# An antibody against a tryptophan-rich site

A tryptophan, the last of four in a row, lay at the heart of the binding site on a DUF3263 domain-containing protein from an Acidimicrobiia bacterium. Both chains of the starting antibody Fv packed against it.

Target sequence: MLTSLERSLLDFERWWWWLPGPKDRDIQVAFGFGAAHYYRLMRGLLDEPAAFAYDPLTVLRLRRVRERVAGSAARKVGDLR

Starting antibody: VH: QVQLVQSGAEVKKPGSSVKVSCKASGGSINNGLISWVRQAPGQGLEWMGWIYAYYGLANYAQKFQGRVIITADESSNTAYMELNSLKSEDTAVYYCAKITGYRDDGEYRPGPLPFPIWGQGTMVTVSS VL: DIVLTQTPLSLPVSLGDQASISCRSSQSVPSFLGITFVHWYLQKPGQSPKLLIYKASNRESGVPDRFSGSGSGTDFTLKISRVEAEDLGVYFCSQMSMPLEVTFGAGTKLELK

Predicted starting complex, target first:
Amino acid sequence: MLTSLERSLLDFERWWWWLPGPKDRDIQVAFGFGAAHYYRLMRGLLDEPAAFAYDPLTVLRLRRVRERVAGSAARKVGDLR
Amino acid sequence: QVQLVQSGAEVKKPGSSVKVSCKASGGSINNGLISWVRQAPGQGLEWMGWIYAYYGLANYAQKFQGRVIITADESSNTAYMELNSLKSEDTAVYYCAKITGYRDDGEYRPGPLPFPIWGQGTMVTVSS
Amino acid sequence: DIVLTQTPLSLPVSLGDQASISCRSSQSVPSFLGITFVHWYLQKPGQSPKLLIYKASNRESGVPDRFSGSGSGTDFTLKISRVEAEDLGVYFCSQMSMPLEVTFGAGTKLELK
Repeated sequence: MLTSLERSLLDFERWWWWLPGPKDRDIQVAFGFGAAHYYRLMRGLLDEPAAFAYDPLTVLRLRRVRERVAGSAARKVGDLR
Repeated sequence: QVQLVQSGAEVKKPGSSVKVSCKASGGSINNGLISWVRQAPGQGLEWMGWIYAYYGLANYAQKFQGRVIITADESSNTAYMELNSLKSEDTAVYYCAKITGYRDDGEYRPGPLPFPIWGQGTMVTVSS
Repeated sequence: DIVLTQTPLSLPVSLGDQASISCRSSQSVPSFLGITFVHWYLQKPGQSPKLLIYKASNRESGVPDRFSGSGSGTDFTLKISRVEAEDLGVYFCSQMSMPLEVTFGAGTKLELK
């Protein structure tokens, strides 16, 4: 099961998607910690089955963002799951 | 300025399918999302679903889940809506509408303006 | 599932009248960082809907200042200070609940008496 913080991270991603930013400022406002810590937590969360069960569309979007940042168009989609 | 041009009117028999196209110009379909909204004669607006072409992600209203397929072809800058198992109640004008998104860190995001850009509409008539 | 109820469904007016259209949601429309995703559209006969007001109170480019939007939570209002002939048509409110759902009110027809 997801912790309260983990649910809050996914909820933030869900809603922030619609906003102009900047994201690092809005992270600091929402959580009281910096963007580096936020992204470390998100990296650990993104592949958890419970995260996908909680918000599959947000998790799928974030996994595809990871794929586009980490690789070229030739990278297989399966590498990101 | 982005413009959306839809395919022409169609007359269909019950039980068949229709596929309506929505071609974007003046901007990429990858920038933001394309949504489909229909309006039966004399009725209000009904959201059907949307697609993020850039991510290859679609989402559908529960009423249409299993009957609608929304797709995009980046090479032709065109989105499509296919509605299957047509009934007379599906007679409507079908609109595509676009949120022009932000481009940030190499990704497209929806902007704060829901559906500032609409296609001209496609009349689909389902009659026996 | 959020349901939007518009009142009135028909609003007969004389030109120059003030008009007020209500949109009430079945549950509080979410806000995030102070932003509420409730929007207003005008559809004239034979035309596609046109965005008028976004995020409850912001006028879209080219929309005259006689249009104003307000509200939060469950209650939202569109006002027209002096109705002109070009304002006639059907007004829809809508909301966008993240991540999955756009809903519309049934519409309010602004028409001449």

That tryptophan, target W18, ended the helical run W15–W18, while another helix presented target R61, R64 and R68 to CDR-H2. Numbering is sequential along each chain. All structures and effects below were computed from models of the interface, not measured. Each candidate was built on the best design so far, the incumbent, and compared with it.

## 1. Heavy-chain D104→Y

Heavy-chain D104, in CDR-H3, had no steady contact with the target. Tyrosine was predicted to leave binding about unchanged and was not kept. It only grazed target K23, and contacts gained by neighbouring residues brought no evident benefit.

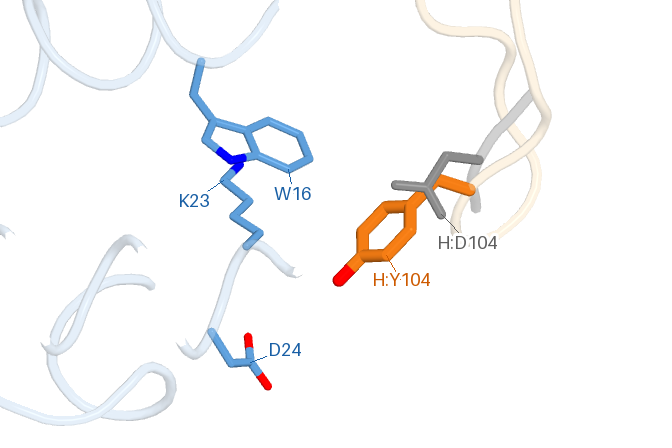
Heavy-chain D104→Y, with the old side chain gray, the new one orange, and target W16, K23 and D24 blue. The close-ups each come from a single predicted structure, whose polar contacts are dashed; the discussion ignores those that don't recur across predictions.

## 2. Light-chain L33→F and M96→L

Light-chain L33 (CDR-L1) rested on target L19 and D26, and light-chain M96 (CDR-L3) on target W18. The pair was predicted to be harmless but no better, so the incumbent stood. Phenylalanine additionally reached target F12 and V29, and leucine target W15, but wider hydrophobic contact was not enough.

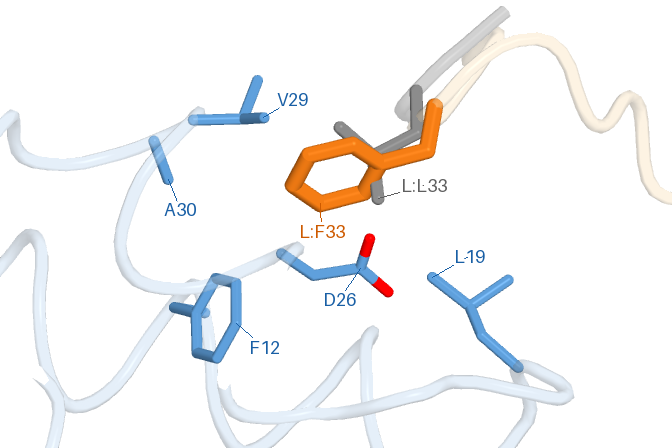
Light-chain L33→F with target F12, L19, D26 and V29.

## 3. Heavy-chain R109→W

Heavy-chain R109, in CDR-H3, brushed target L19 and P20. Tryptophan was predicted to diminish binding and was rejected. It could not be placed reliably, so its contacts offered no explanation.

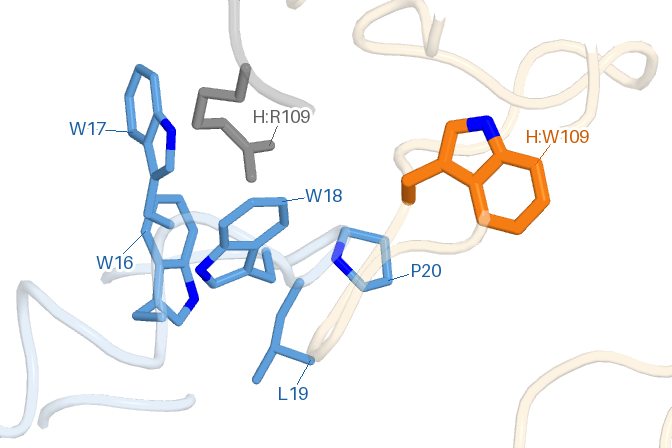
Heavy-chain R109→W laid onto the earlier pose, with target W16 through P20.

## 4. Heavy-chain R109→K

The same arginine, at the edge of target L19 and P20, next became lysine. This was predicted to be harmless, and the incumbent remained. Lysine grazed target L19, while heavy-chain L33 lost its packing on target W18. The position perhaps suited a flexible, positive side chain better than a bulky ring.

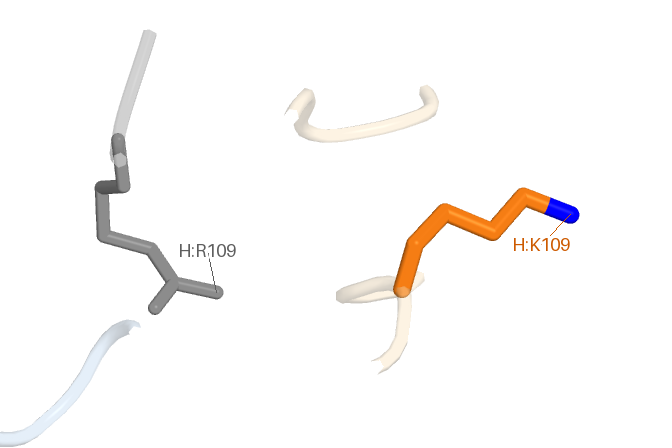
Heavy-chain R109→K, with the old binder laid onto the new pose.

## 5. Heavy-chain P112→G and light-chain L100→Q

Heavy-chain P112 (CDR-H3) lightly touched target W18, and light-chain L100 (CDR-L3) had no consistent partner. Together the mutations were predicted to boost binding, and both entered the incumbent. Glycine still only grazed target W18, whereas glutamine packed against target L57 and hydrogen-bonded to target T58. Its amide offered a bond that leucine could not make, but glycine may also have relaxed its loop, and neither was tested alone.

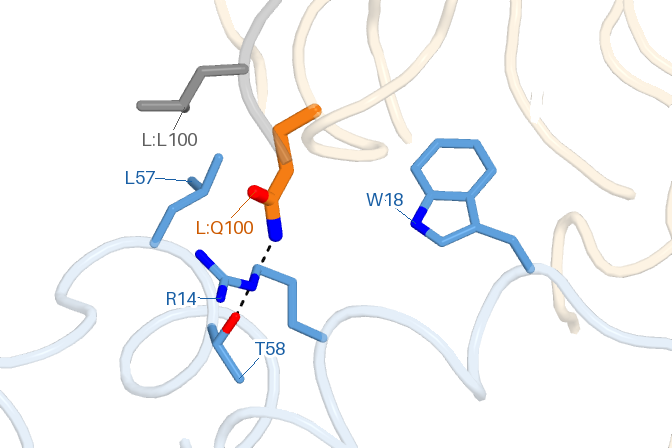
Light-chain L100→Q with target R14, W18, L57 and T58.

## 6. Light-chain V102→F

Light-chain V102, in CDR-L3, made no lasting target contact. Phenylalanine was predicted to be helpful and was carried forward. It packed against target W18, while heavy-chain W50 gained contact with target W17 and light-chain M96 with target W15. The larger ring probably filled space beside the tryptophans that valine could not reach.

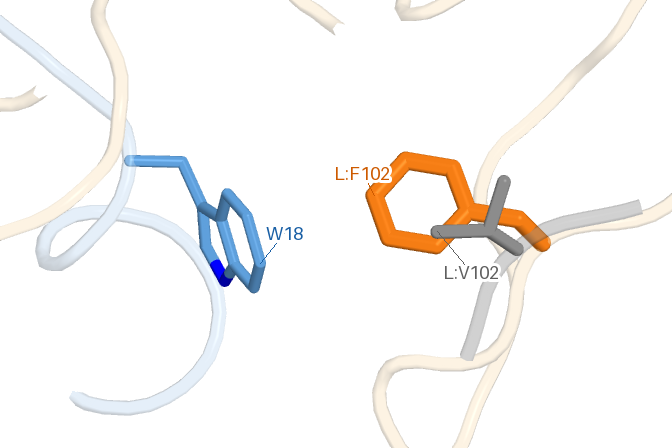
Light-chain V102→F with target W18.

## 7. Heavy-chain Y102→I

In CDR-H3, heavy-chain Y102 lay against target L19 and P20. Isoleucine was predicted to boost binding, giving a new incumbent. It retained only target P20, but heavy-chain W50 gained packing on target W18 and light-chain M98 on target W15. Closer packing around the tryptophans may have outweighed the losses, which included CDR-H2 backbone hydrogen bonds to target R64 and R68.

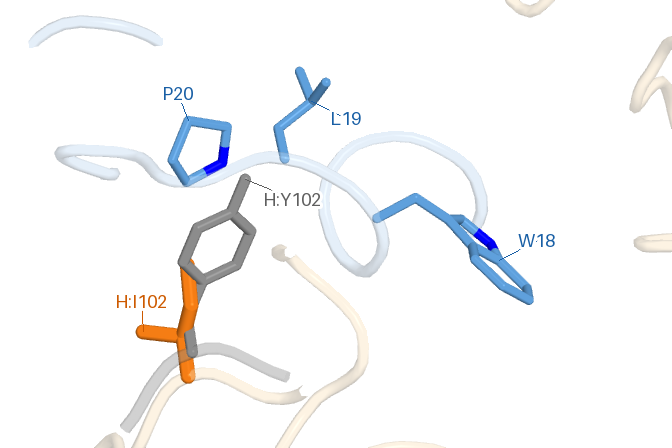
Heavy-chain Y102→I with target W18, L19 and P20.

## 8. Heavy-chain G106→Y

Heavy-chain G106, in CDR-H3, skimmed target V65, R68 and V69. The mutation was predicted to be harmful and was dropped. The pose shifted, with tyrosine against target G78, and the heavy chain lost packing on target W18 and P20. Accommodating the ring apparently cost more than the restored CDR-H2 hydrogen bonds repaid.

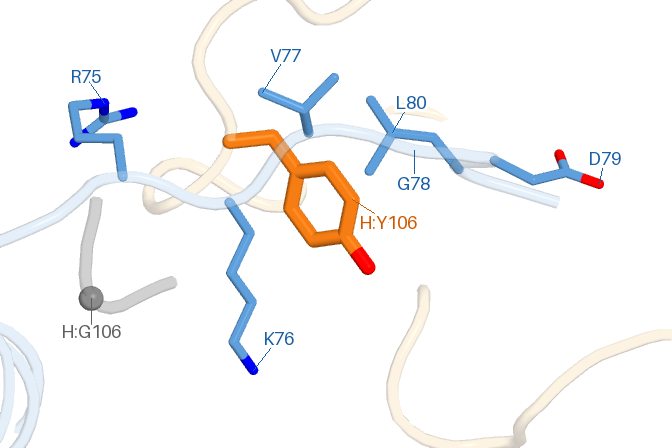
Heavy-chain G106→Y with target R75 through L80, the old binder laid onto the new pose.

## 9. Heavy-chain G56→W

Heavy-chain G56, in CDR-H2, just reached target R64. Binding was predicted to diminish with tryptophan, so glycine stayed. The new residue's backbone hydrogen-bonded to target R64, but heavy-chain Y52 lost its packing on target R61 and heavy-chain E107 its salt bridge to that arginine. These indirect losses plausibly explained the decline.

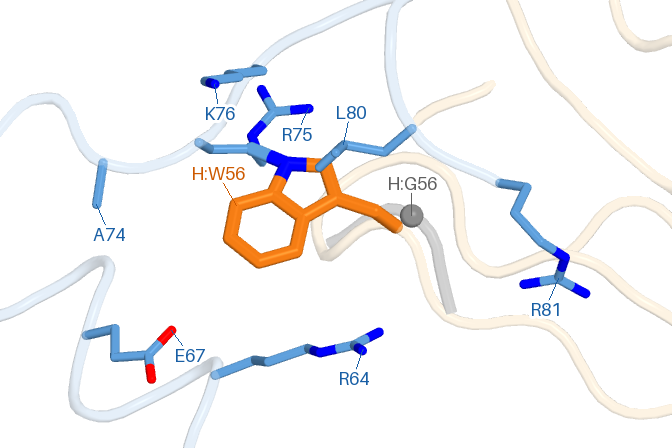
Heavy-chain G56→W with target residues including R64 and E67, the old binder laid onto the new pose.

## 10. Heavy-chain G106→Y and light-chain M96→L

The glycine bordered target V65, R68 and V69, while the methionine now packed against target W15 and W18. This combination was predicted to be harmful and was discarded. Leucine preserved both tryptophan contacts, but tyrosine met target Y39 and D79, and light-chain Q100 lost its hydrogen bond to target R14 and its packing on target W18. Tyrosine, already unfavorable alone, was the likelier cause.

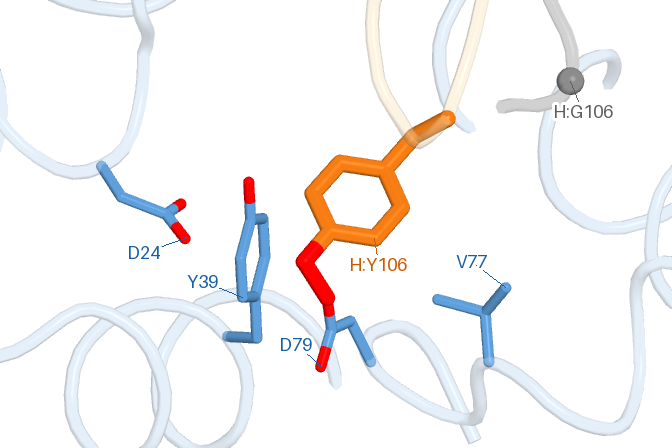
Heavy-chain G106→Y with target D24, Y39, V77 and D79, the old binder laid onto the new pose.

## 11. Heavy-chain G106→Y and L113→G

The same glycine near target V65 was mutated alongside heavy-chain L113, a CDR-H3 residue without steady target contact. The pair was predicted to diminish binding and was not kept. Tyrosine merely brushed target V65, and the new glycine found no partner. Any added flexibility seemingly failed to offset the ring.

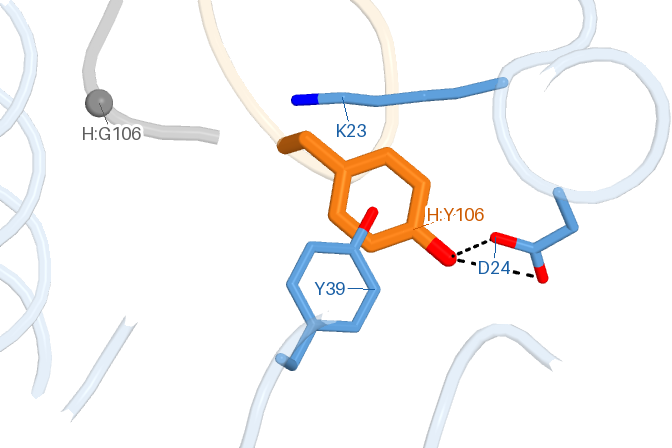
Heavy-chain G106→Y with target K23, D24 and Y39, the old binder laid onto the new pose.

## 12. Heavy-chain G106→Y and G111→L

Heavy-chain G106 skirted target V65, R68 and V69, while heavy-chain G111, also in CDR-H3, ran lightly along target W17 through P20. Replacing both was predicted to be very harmful, and the incumbent held. Tyrosine had no stable contact, leucine grazed only target P20, and packing on target W15 and W18 was lost elsewhere. Added bulk probably unseated the loop.

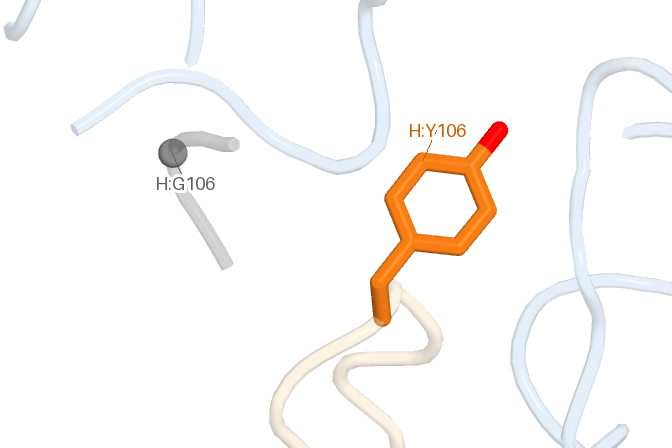
Heavy-chain G106→Y, with the old binder laid onto the new pose.

## 13. Heavy-chain G111→L

This candidate changed only the glycine alongside target W17 through P20. It was predicted to diminish binding sharply and was rejected. Leucine scarcely touched target W18, and heavy-chain W50 again lost that tryptophan. This mutation alone thus sufficed for a large decline, suggesting that the loop needed glycine's small size or backbone freedom here.

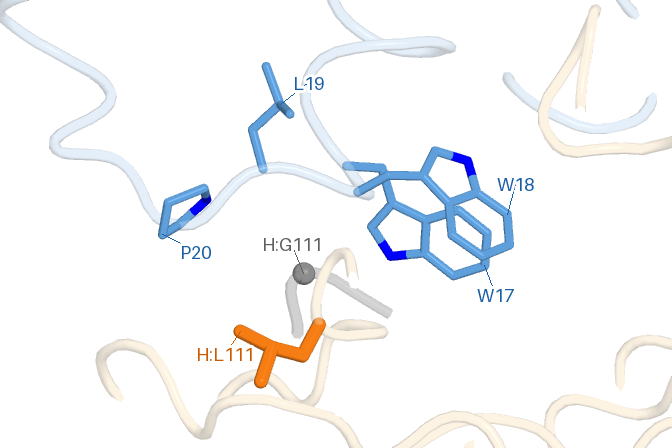
Heavy-chain G111→L with target W17, W18, L19 and P20.

## 14. Heavy-chain E107→A

Heavy-chain E107, in CDR-H3, formed a salt bridge with target R61, hydrogen-bonded to target W17 and packed against target V65. Alanine was predicted to be severely harmful, so glutamate stayed. All those contacts vanished, as did the bond from heavy-chain R109 to the backbone of target W17. The carboxylate likely anchored the loop between the tryptophans and the arginine-rich helix.

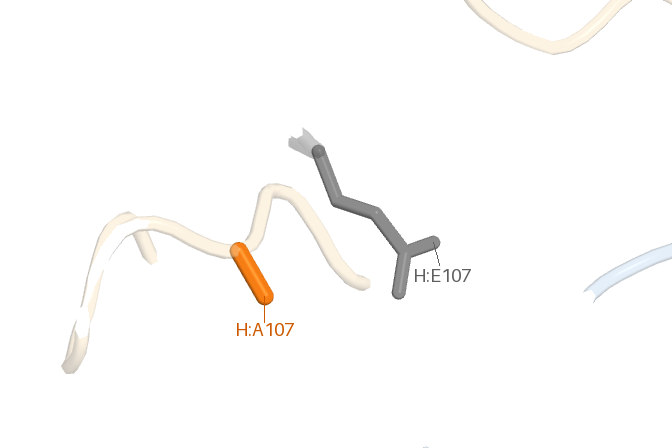
Heavy-chain E107→A, with the old binder laid onto the new pose.

## 15. Light-chain S97→T

Light-chain S97, in CDR-L3, made glancing contact with target W15. Threonine was predicted to be harmless, without displacing the incumbent. It made no steady contact, suggesting that this side chain contributed little.

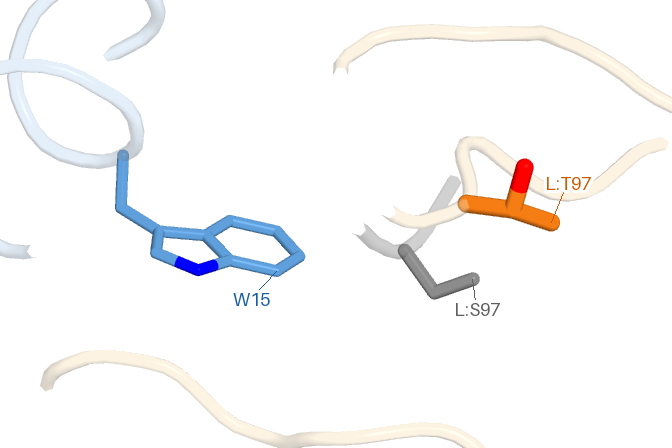
Light-chain S97→T with target W15.

## 16. Light-chain F32→I

Light-chain F32, in CDR-L1, nestled among target F12, W15, W16 and L19. Predicted binding hardly changed with isoleucine, and phenylalanine was retained. Isoleucine kept only target W15, but light-chain L33 gained target L19 and light-chain I35 gained target P20, perhaps compensating.

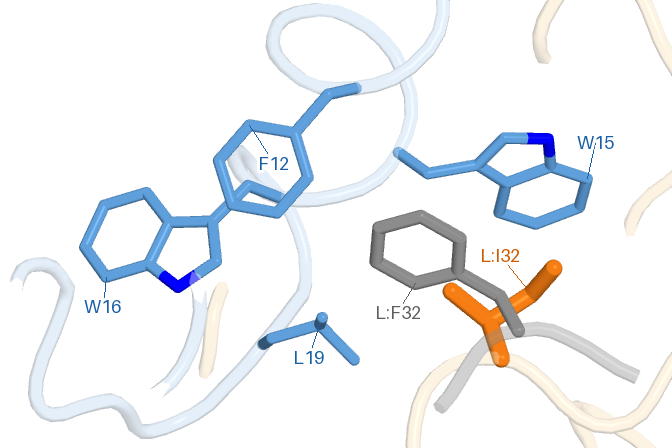
Light-chain F32→I with target F12, W15, W16 and L19.

## The final design and the target's preferences

Candidate 7 was the best overall, carrying heavy-chain Y102→I and P112→G with light-chain L100→Q and V102→F. Together these were predicted to boost binding greatly over the start, in an interface modelled with moderate confidence.

Final antibody: VH: QVQLVQSGAEVKKPGSSVKVSCKASGGSINNGLISWVRQAPGQGLEWMGWIYAYYGLANYAQKFQGRVIITADESSNTAYMELNSLKSEDTAVYYCAKITGIRDDGEYRPGGLPFPIWGQGTMVTVSS VL: DIVLTQTPLSLPVSLGDQASISCRSSQSVPSFLGITFVHWYLQKPGQSPKLLIYKASNRESGVPDRFSGSGSGTDFTLKISRVEAEDLGVYFCSQMSMPQEFTFGAGTKLELK

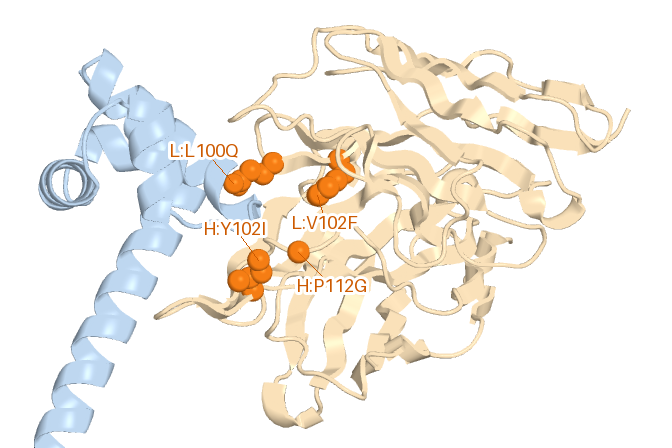
The final complex, with the target pale blue, the binder pale orange and the mutated side chains as orange spheres.

The predictions favored aromatic and hydrophobic side chains around target W15, W17 and W18, notably heavy-chain W50 and P110 and light-chain F37 and F102. Isoleucine was preferred to tyrosine at heavy-chain 102, beside target P20, while heavy-chain Y54, Y55 and L57 covered the arginine-rich helix.

Among polar contacts, the clearest preference was for acidic heavy-chain E107 opposite target R61. In the final model, heavy-chain R109 also bonded to the backbone of target W17, L19 and P20, and light-chain Q100 to that of target R14.

The predictions disfavored removing that glutamate, putting tryptophan at heavy-chain 109, or adding bulk at heavy-chain G56, G106 and especially G111. New contacts appeared worthwhile only when the grip on the tryptophans and the salt bridge survived.